Biochemist: The target is the integrase zinc-binding domain-containing protein from Trifolium medium: MNKLEISCDLRYVVVQAQMNDPDLQGKISNPEFSVATDGAILYNGRLCVLNDVELKRLILSEAHKSGFSIHPGSTKMYQDLKRDFWWPNMKTEIAEFVSRCVICQQVKIEH

The starting antibody Fv, with its heavy (HC) and light (LC) chains each numbered sequentially, is: VH: EVQLVESGGGLVQPGKSLKLSCEASGFTINSNEMHWVRQAPGRGLESVAYIDIDESQIKYADAVKGRFTVSRDNAKNLLFLQMNILKSEDTAMYYCAREDGDLLYWGQGTMVTVSS VL: DIQMTQSPSSLPASLGDRVTINCQASQDTYGFLNWYQQKPGKAPKLLIYYAEYLADGVPSRFSGSGSGRDSSFTISSLESEDIGSYYCQQSLNNLRTFGPGTKLEIK

This is the structural model for those sequences.
């Protein structure tokens, strides 16, 4: 996953969704969170996503379809995403996403 | 120098309470998920508790649910384990571990002995 | 909860031997499986992460492999410094679980 490619389009979508996440908005007063000049809420330099299920689905879909290998496995996908994003239970959610991917299941069976 | 130092262990009677501390130095824990792992004498490793970077996710082993409470003070660089209603089977070396890049980095441990 | 088993529980071996330890999880770990070495009186040390990758500073005689529920850990040629206990660990769940351990001894 190329950080710049994802950040151009997906970062804008994430920032708009963050405005509508009241639990995340409540974390801005915590000094461990920061707000970038474009309004992005970050924790340790990572884009925060808490409660927006559709945003998570979009991020997972983009990461799974893009990058150097199409349909990466769970550990590779986690390594790629954790550089740019943070949310609770990321590993489990990524693994569940990959486990439900029909294309990945078909490739796994044929090998 | 990056270190985790556990303290607060000792000899305690069954049914009593004990609070363990873990002090980090050489780094700040505010970006790390933290773990407590224990090892009874002559036995294997057992995860006890997990806590997220801001306490939004906390998990306990079944054996300690309702009796142990993990907490953190990121400003003071401290992780805690409050152990209530201690049992003899809680006797173990207790390790603090930081999670960095999905890998665990361990302290030296503090010994807890629960005996009448 | 993901339960972990290991075999063998005790493994006597000679210097230079190829040593293999097996680990089985109660469900697919999706590659979130690690191997630790623990020497007496010491905290555990990470050897292998994500089933197959060597941690920094770990000699190339150590290797790991696995798919689905099954994984294995191999020392290609046993050295005296390799004595200790070896644990697999799943890291898929936030609360991690360890295998019961394998005690490696020189016979």
């Amino acid at each position: 996953m190329n950080k710049l490619e994802i950040s151009c389009d997906l970062r804008y979508v994430v920032v708009q969704a963050q405005m509508n996440d009241p639990d995340l908005q409540g974390k801005i007063s915590n000094p461990e969170f920061s707000v970038a000049t474009d309004g992005a809420i970050l924790y340790n330099g990572r884009l925060c996503v808490l409660n927006d299920v559709e945003l998570k689905r979009l991020i997972l879909s983009e990461a799974h379809k893009s990058g150097f290998s199409i349909h990466p496995g769970s550990t590779k996908m986690y390594q790629d995403l954790k550089r740019d994003f943070w949310w609770p239970n990321m590993k489990t959610e990524i693994a569940e996403f990959v486990s439900r991917c029909v294309i990945c299941q078909q490739v796994k069976i044929e090998h | 120098e990056v270190q985790l130092v556990e303290s607060g262990g000792g000899l305690v009677q069954p049914g009593k309470s004990l609070k363990l501390s873990c002090e980090a130095s050489g780094f700040t824990i505010n970006s790390n998920e933290m773990h407590w792992v224990r090892q009874a004498p002559g036995r294997g490793l057992e995860s006890v508790a997990y806590i997220d970077i801001d306490e939004s996710q906390i998990k306990y082993a079944d054996a300690v649910k309702g009796r142990f409470t993990v907490s953190r003070d990121n400003a003071k660089n401290l992780l805690f384990l409050q152990m209530n209603i201690l049992k003899s089977e809680d006797t173990a070396m207790y390790y603090c571990a930081r999670e960095d890049g999905d890998l665990l980095y361990w302290g030296q441990g503090t010994m807890v002995t629960v005996s009448s | 909860d993901i339960q972990m088993t290991q075999s063998p529980s005790s493994l006597p071996a000679s210097l230079g031997d190829r040593v293999t330890i097996n680990c089985q999880a109660s469900q697919d770990t999706y590659g979130f499986l690690n191997w630790y070495q623990q020497k007496p009186g010491k905290a555990p040390k990470l050897l292998i992460y994500y089933a197959e990758y060597l941690a920094d500073g770990v000699p190339s005689r150590f290797s790991g492999s696995g798919s689905g529920r099954d994984s294995s850990f191999t020392i290609s040629s046993l050295e005296s410094e390799d004595i200790g206990s070896y644990y697999c660990q799943q890291s898929l769940n936030n609360l991690r679980t360890f295998g019961p351990g394998t005690k490696l001894e020189i016979k």

Structural biologist: Every structure and outcome here is a model's prediction, untested by experiment.

Biochemist: What happens with HC I53->V, HC S56->Y and LC Y50->R?

Structural biologist: This variant scores far below the starting design. Originally, HC I53 rests against target Y43 and W86, HC S56 grazes P88, and LC Y50 lies on T75 and Q79. The variant has no reliable pose, so contacts cannot explain the drop.

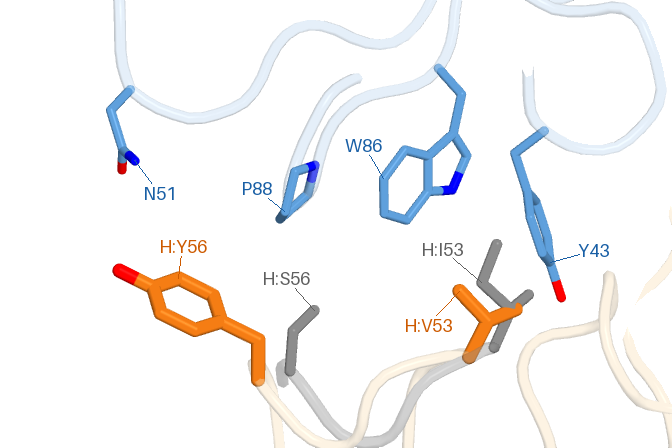
HC I53->V and S56->Y overlaid on the earlier pose near target Y43, W86 and P88, with old side chains gray, new ones orange and target residues blue. Each close-up shows one of several predicted models, with close polar atoms joined by dashes; the text goes by what most predictions agree on, which may be fewer bonds.

Biochemist: And LC D28->E, Y30->Q and Y50->Q?

Structural biologist: They score level with the start, which remains the current lead. The longer LC E28 forms a salt bridge with target K108. LC Q30 keeps A95 and trades S99 for hydrogen bonds to S74 and the A95 backbone, while LC Q50 keeps T75 but loses Q79. Polar gains may offset lost aromatic packing.

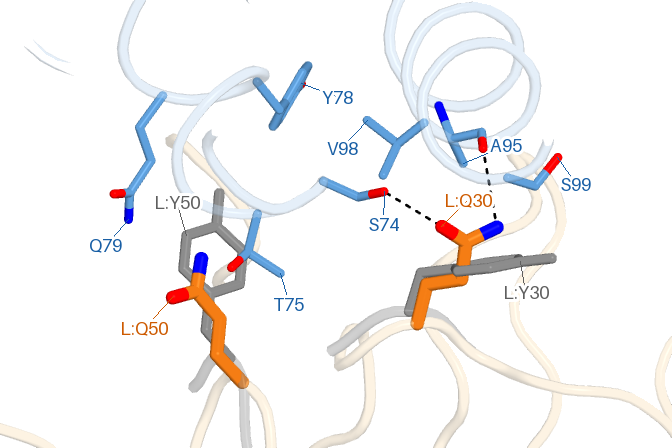
LC Y30->Q and Y50->Q near target S74, T75, Q79 and A95.

Biochemist: How about HC G101->Y with LC Y30->H and A55->V?

Structural biologist: That scores above the start and becomes the current lead. HC G101 hardly reaches target K82, whereas tyrosine lies against Y78, Q79 and K82, plausibly filling empty space along that helix. HC E33 also gains a salt bridge to K82. LC H30 keeps A95 but loses S99, and LC 55 stays off the target. No mutation can be credited alone.

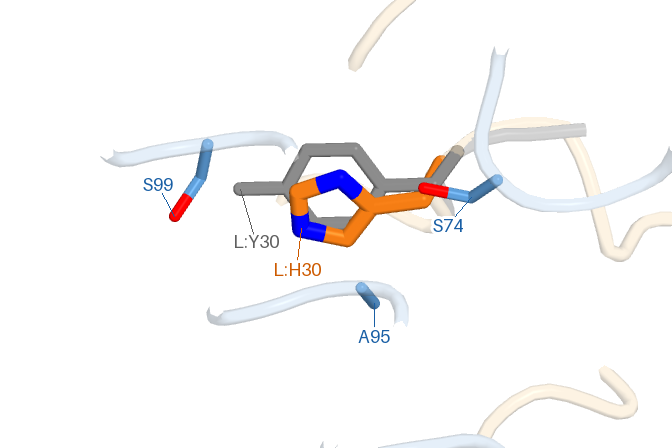
LC Y30->H beside target S74, A95 and S99.

Biochemist: What do HC I53->L, Y101->D and D102->G do?

Structural biologist: They are expected to hurt badly. HC G102 cannot keep the aspartate's salt bridge to target K91, and HC D101 only skims Q79 and K82. HC L53 adds a backbone hydrogen bond to Y43 but leaves W86. Losing both charge pairing and packing in CDR-H3 is a likely cause.

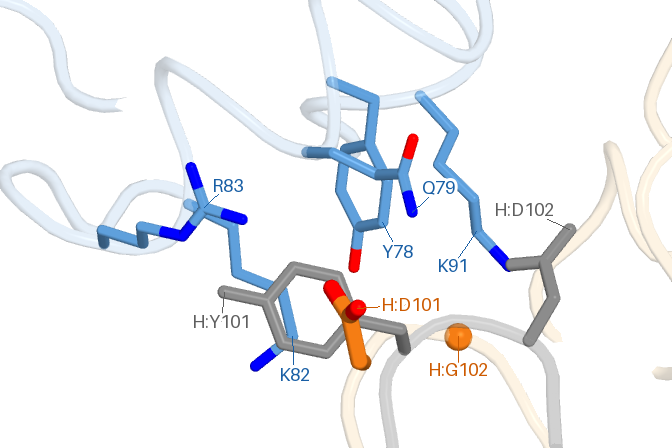
HC Y101->D and D102->G near target Y78, Q79, K82 and K91.

Biochemist: Suppose HC I53->L comes with HC D54->M and Q57->V.

Structural biologist: This scores above the current lead and replaces it, with all three carried forward. HC M54 gives up a salt bridge to target K27 and extends its packing from W86 to F33 and Y43. A flexible, nonpolar side chain seems to suit that aromatic patch. HC L53 holds Y43 and W86 as isoleucine does, HC V57 loosens contact with P88, and HC D52 now meets W86.

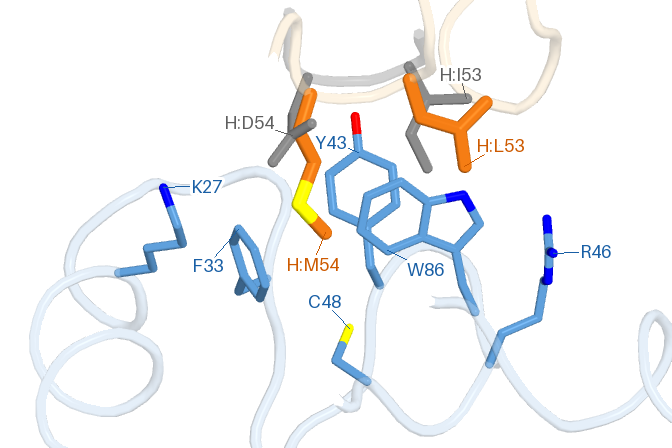
HC D54->M and I53->L among target K27, F33, Y43 and W86.

Biochemist: What about HC N30->S, HC Y101->N and LC Y53->N?

Structural biologist: No real change is expected, so the current lead stays. HC S30 keeps the backbone hydrogen bonds to target Y43 and N44 and adds a bond to E32. HC N101 largely releases Q79 and K82, while HC D102 settles against Y78 and K91, perhaps compensating. LC 53 makes no lasting contact either way.

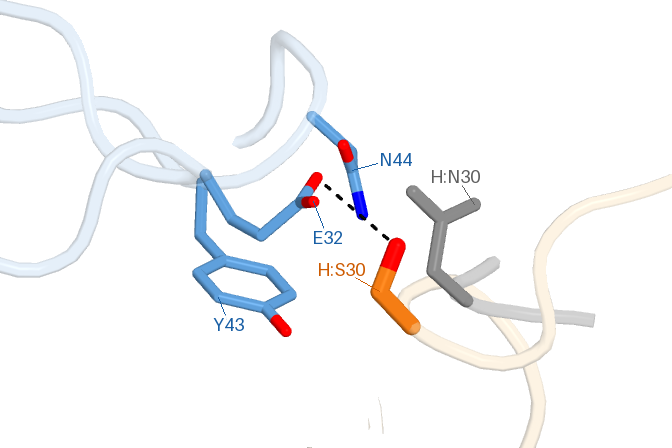
HC N30->S beside target E32, Y43 and N44.

Biochemist: And HC N30->S alongside HC I29->F and D100->E?

Structural biologist: It scores about even with the current lead. HC S30 still bonds to target Y43 and N44 and now touches E32, while HC N74 loses its bond to E32. HC 29 and 100 have no persistent target contact before or after.

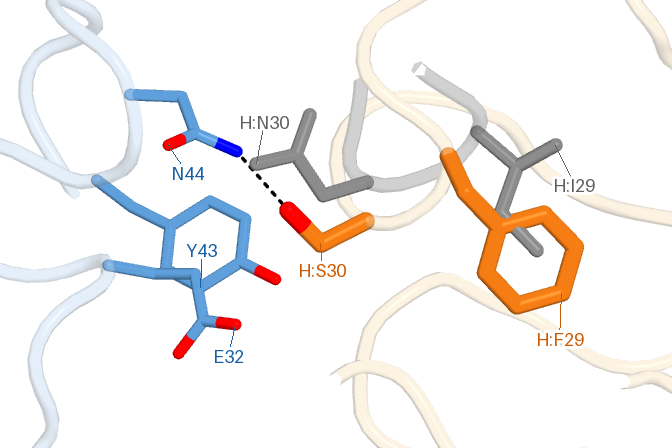
HC N30->S and I29->F near target E32, Y43 and N44.

Biochemist: How do HC M54->V, LC S91->G and LC N94->D fare?

Structural biologist: They score below the current lead. HC V54 still touches the same aromatic residues, and LC G91 keeps its backbone bond to target K91. However, LC D94 loses the hydrogen bond to N89, and LC L92 slips off T92. A looser CDR-L3 may be responsible, since aspartate lacks asparagine's hydrogen-bond donor.

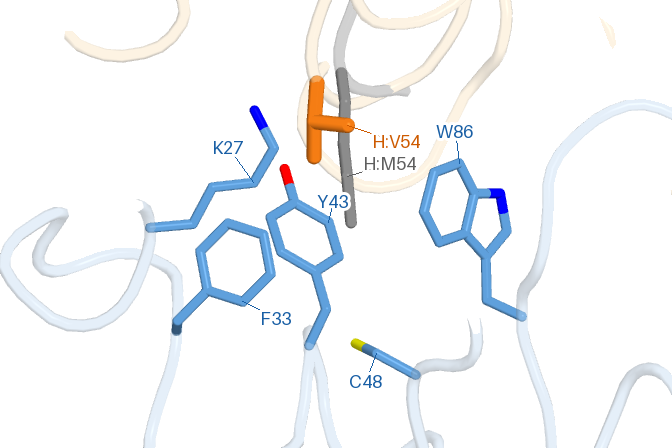
HC M54->V near target F33, Y43 and W86.

Biochemist: Take HC N30->S, S56->T and Y101->R.

Structural biologist: The result is essentially a tie, leaving the current lead in place. HC R101 replaces packing on target Q79 and K82 with backbone hydrogen bonds, so tyrosine appears replaceable here. HC S30 keeps its bonds to Y43 and N44, and HC 56 remains marginal beside W86 and P88.

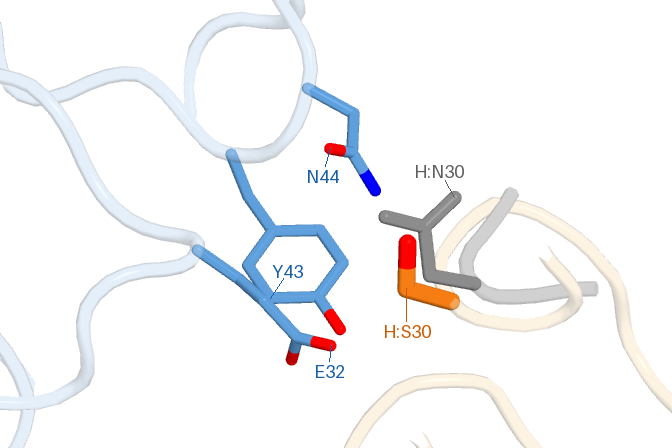
HC N30->S with target E32, Y43 and N44.

Biochemist: What of HC M54->F, HC Y101->S and LC F32->T?

Structural biologist: They score far below the current lead. No dependable pose emerges, so any cause is a guess. LC F32 normally nestles among target S74, T75, Y78 and K91, which threonine may be too small to cover. Serine also removes the HC 101 ring from Q79 and K82, and rigid HC F54 may fit the aromatic patch poorly.

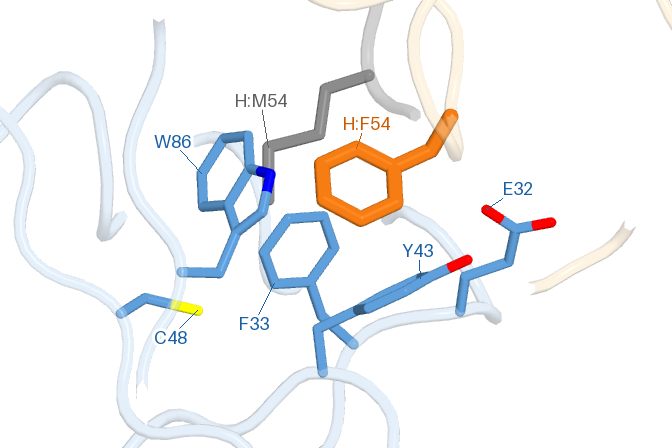
HC M54->F near target F33, Y43, C48 and W86.

Biochemist: And HC D52->I with LC H30->F and N93->T?

Structural biologist: A large drop is expected. HC I52 loses the aspartate's contact with target W86, and HC L53 leaves W86 too. LC T93 loses a faint touch on T92, while LC F30 adds S99 to its A95 contact. Disturbing CDR-H2 around W86 may outweigh that extra packing.

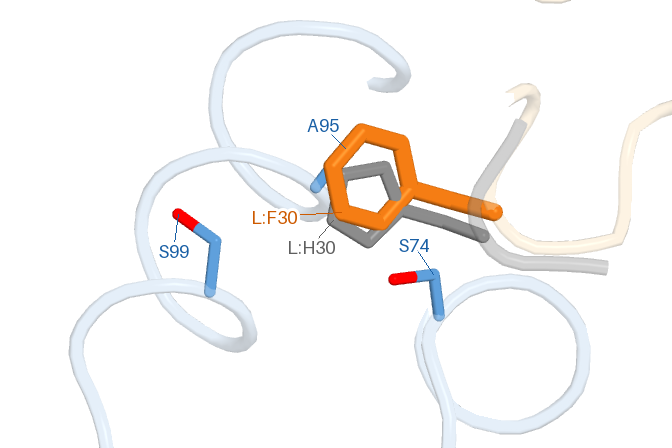
LC H30->F beside target S74, A95 and S99.

Biochemist: What follows from HC E99->L, LC H30->R and LC L92->H?

Structural biologist: This variant scores far below the current lead. Leucine cannot preserve the salt bridge from HC E99 to target K91, and the LC mutations replace side chains resting on A95 and T92. The lost charge is a suspect, but the pose is too uncertain to tell.

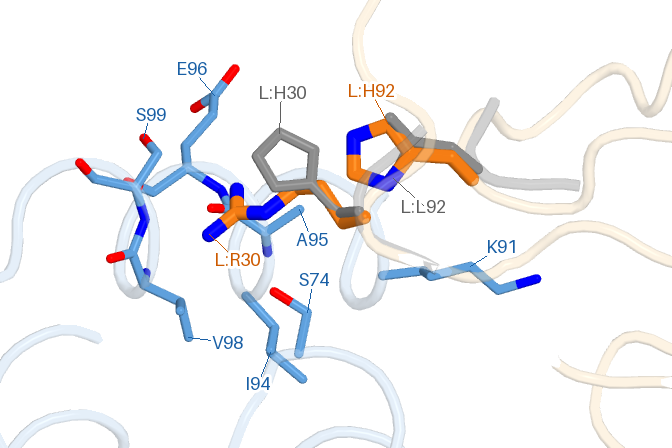
LC H30->R and L92->H overlaid on the earlier pose near target K91, A95 and S99.

Biochemist: How about HC D102->N with LC L92->D and N94->Y?

Structural biologist: These are expected to hurt severely. They neutralize another partner of target K91, put a charge where leucine meets T92, and replace the amide bonded to N89. Any could matter, and there is no trustworthy pose to separate them.

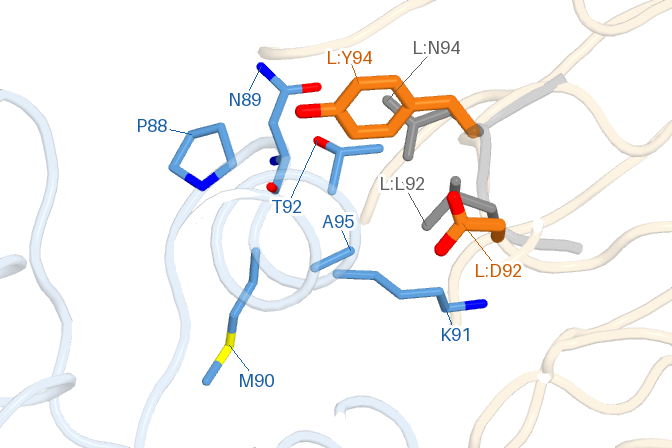
LC L92->D and N94->Y overlaid on the earlier pose near target N89, K91 and T92.

Biochemist: And HC N30->S, HC V57->N and LC S91->D?

Structural biologist: The combination scores well below the current lead, a large loss. LC D91 gains a salt bridge to target K91 and HC N57 bonds to N89. Yet HC S30 trades Y43 and N44 for E32, HC M54 leaves Y43, HC D52 leaves W86, and HC E33 loses K82. Since HC S30 is tolerated elsewhere, the other mutations may be shifting the antibody.

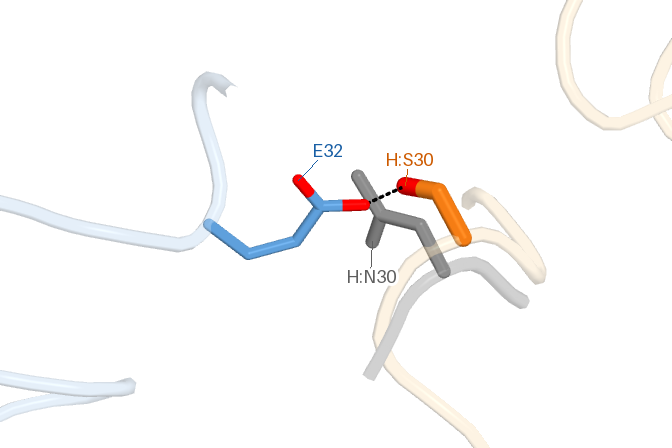
HC N30->S near target E32, with the earlier binder overlaid on the new pose.

Biochemist: What about HC E33->D, HC L104->D and LC R96->S?

Structural biologist: This scores above the current lead and takes its place. LC S96 removes a positive charge close to target K91, plausibly easing repulsion. The shorter HC D33 loses its salt bridge to K82, but HC D100 picks one up. HC 104 stays clear of the target. LC Y50 gains Y78, and LC L92 exchanges packing on T92 for a backbone bond. The mutations' separate contributions are unknown.

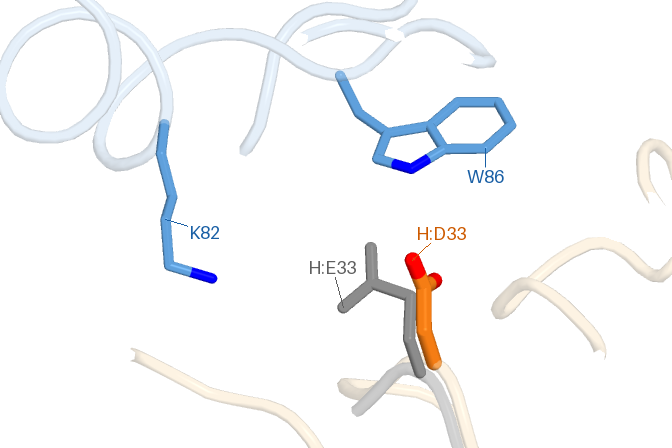
HC E33->D near target K82 and W86.

Biochemist: Which design is best overall?

Structural biologist: That one, which scores far above the start, with moderate confidence in its predicted interface. It carries HC E33->D, I53->L, D54->M, Q57->V, G101->Y and L104->D, plus LC Y30->H, A55->V and R96->S.

Its sequence is: VH: EVQLVESGGGLVQPGKSLKLSCEASGFTINSNDMHWVRQAPGRGLESVAYIDLMESVIKYADAVKGRFTVSRDNAKNLLFLQMNILKSEDTAMYYCAREDYDLDYWGQGTMVTVSS VL: DIQMTQSPSSLPASLGDRVTINCQASQDTHGFLNWYQQKPGKAPKLLIYYAEYLVDGVPSRFSGSGSGRDSSFTISSLESEDIGSYYCQQSLNNLSTFGPGTKLEIK

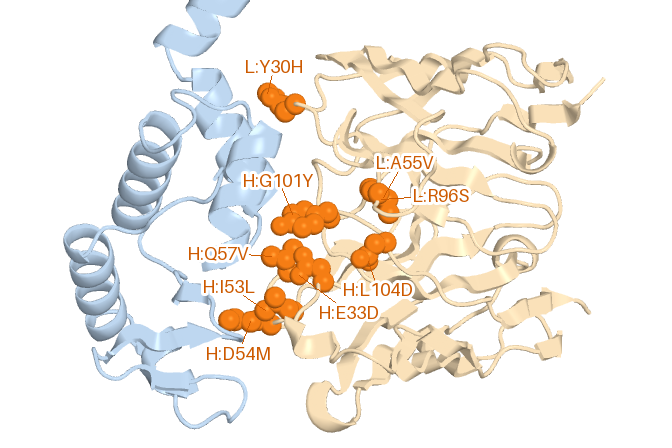
The final complex, with the target pale blue, the binder pale orange and side chains differing from the start as orange spheres.

Biochemist: So what does this target want from a binder?

Structural biologist: The predictions favor nonpolar side chains, leucine at HC 53 and methionine at HC 54, on the target's F33, Y43 and W86 patch, with HC D52 beside W86. They favor acids at HC 99 and 102 for target K91, and an acidic partner for K82. Aromatics at LC 32 and 50 cover the helix around T75 and Y78. HC Y101 adds to that, though asparagine or arginine can be tolerated. At the edges, LC N94 bonds to target N89, and HC 30 takes asparagine or serine beside Y43 and N44.

Because mutations come in groups, the warnings are inferences: avoid removing the acids facing target K91, keeping a positive charge beside it, shrinking LC F32, or gaining a new salt bridge at the expense of packing on Y43 and W86.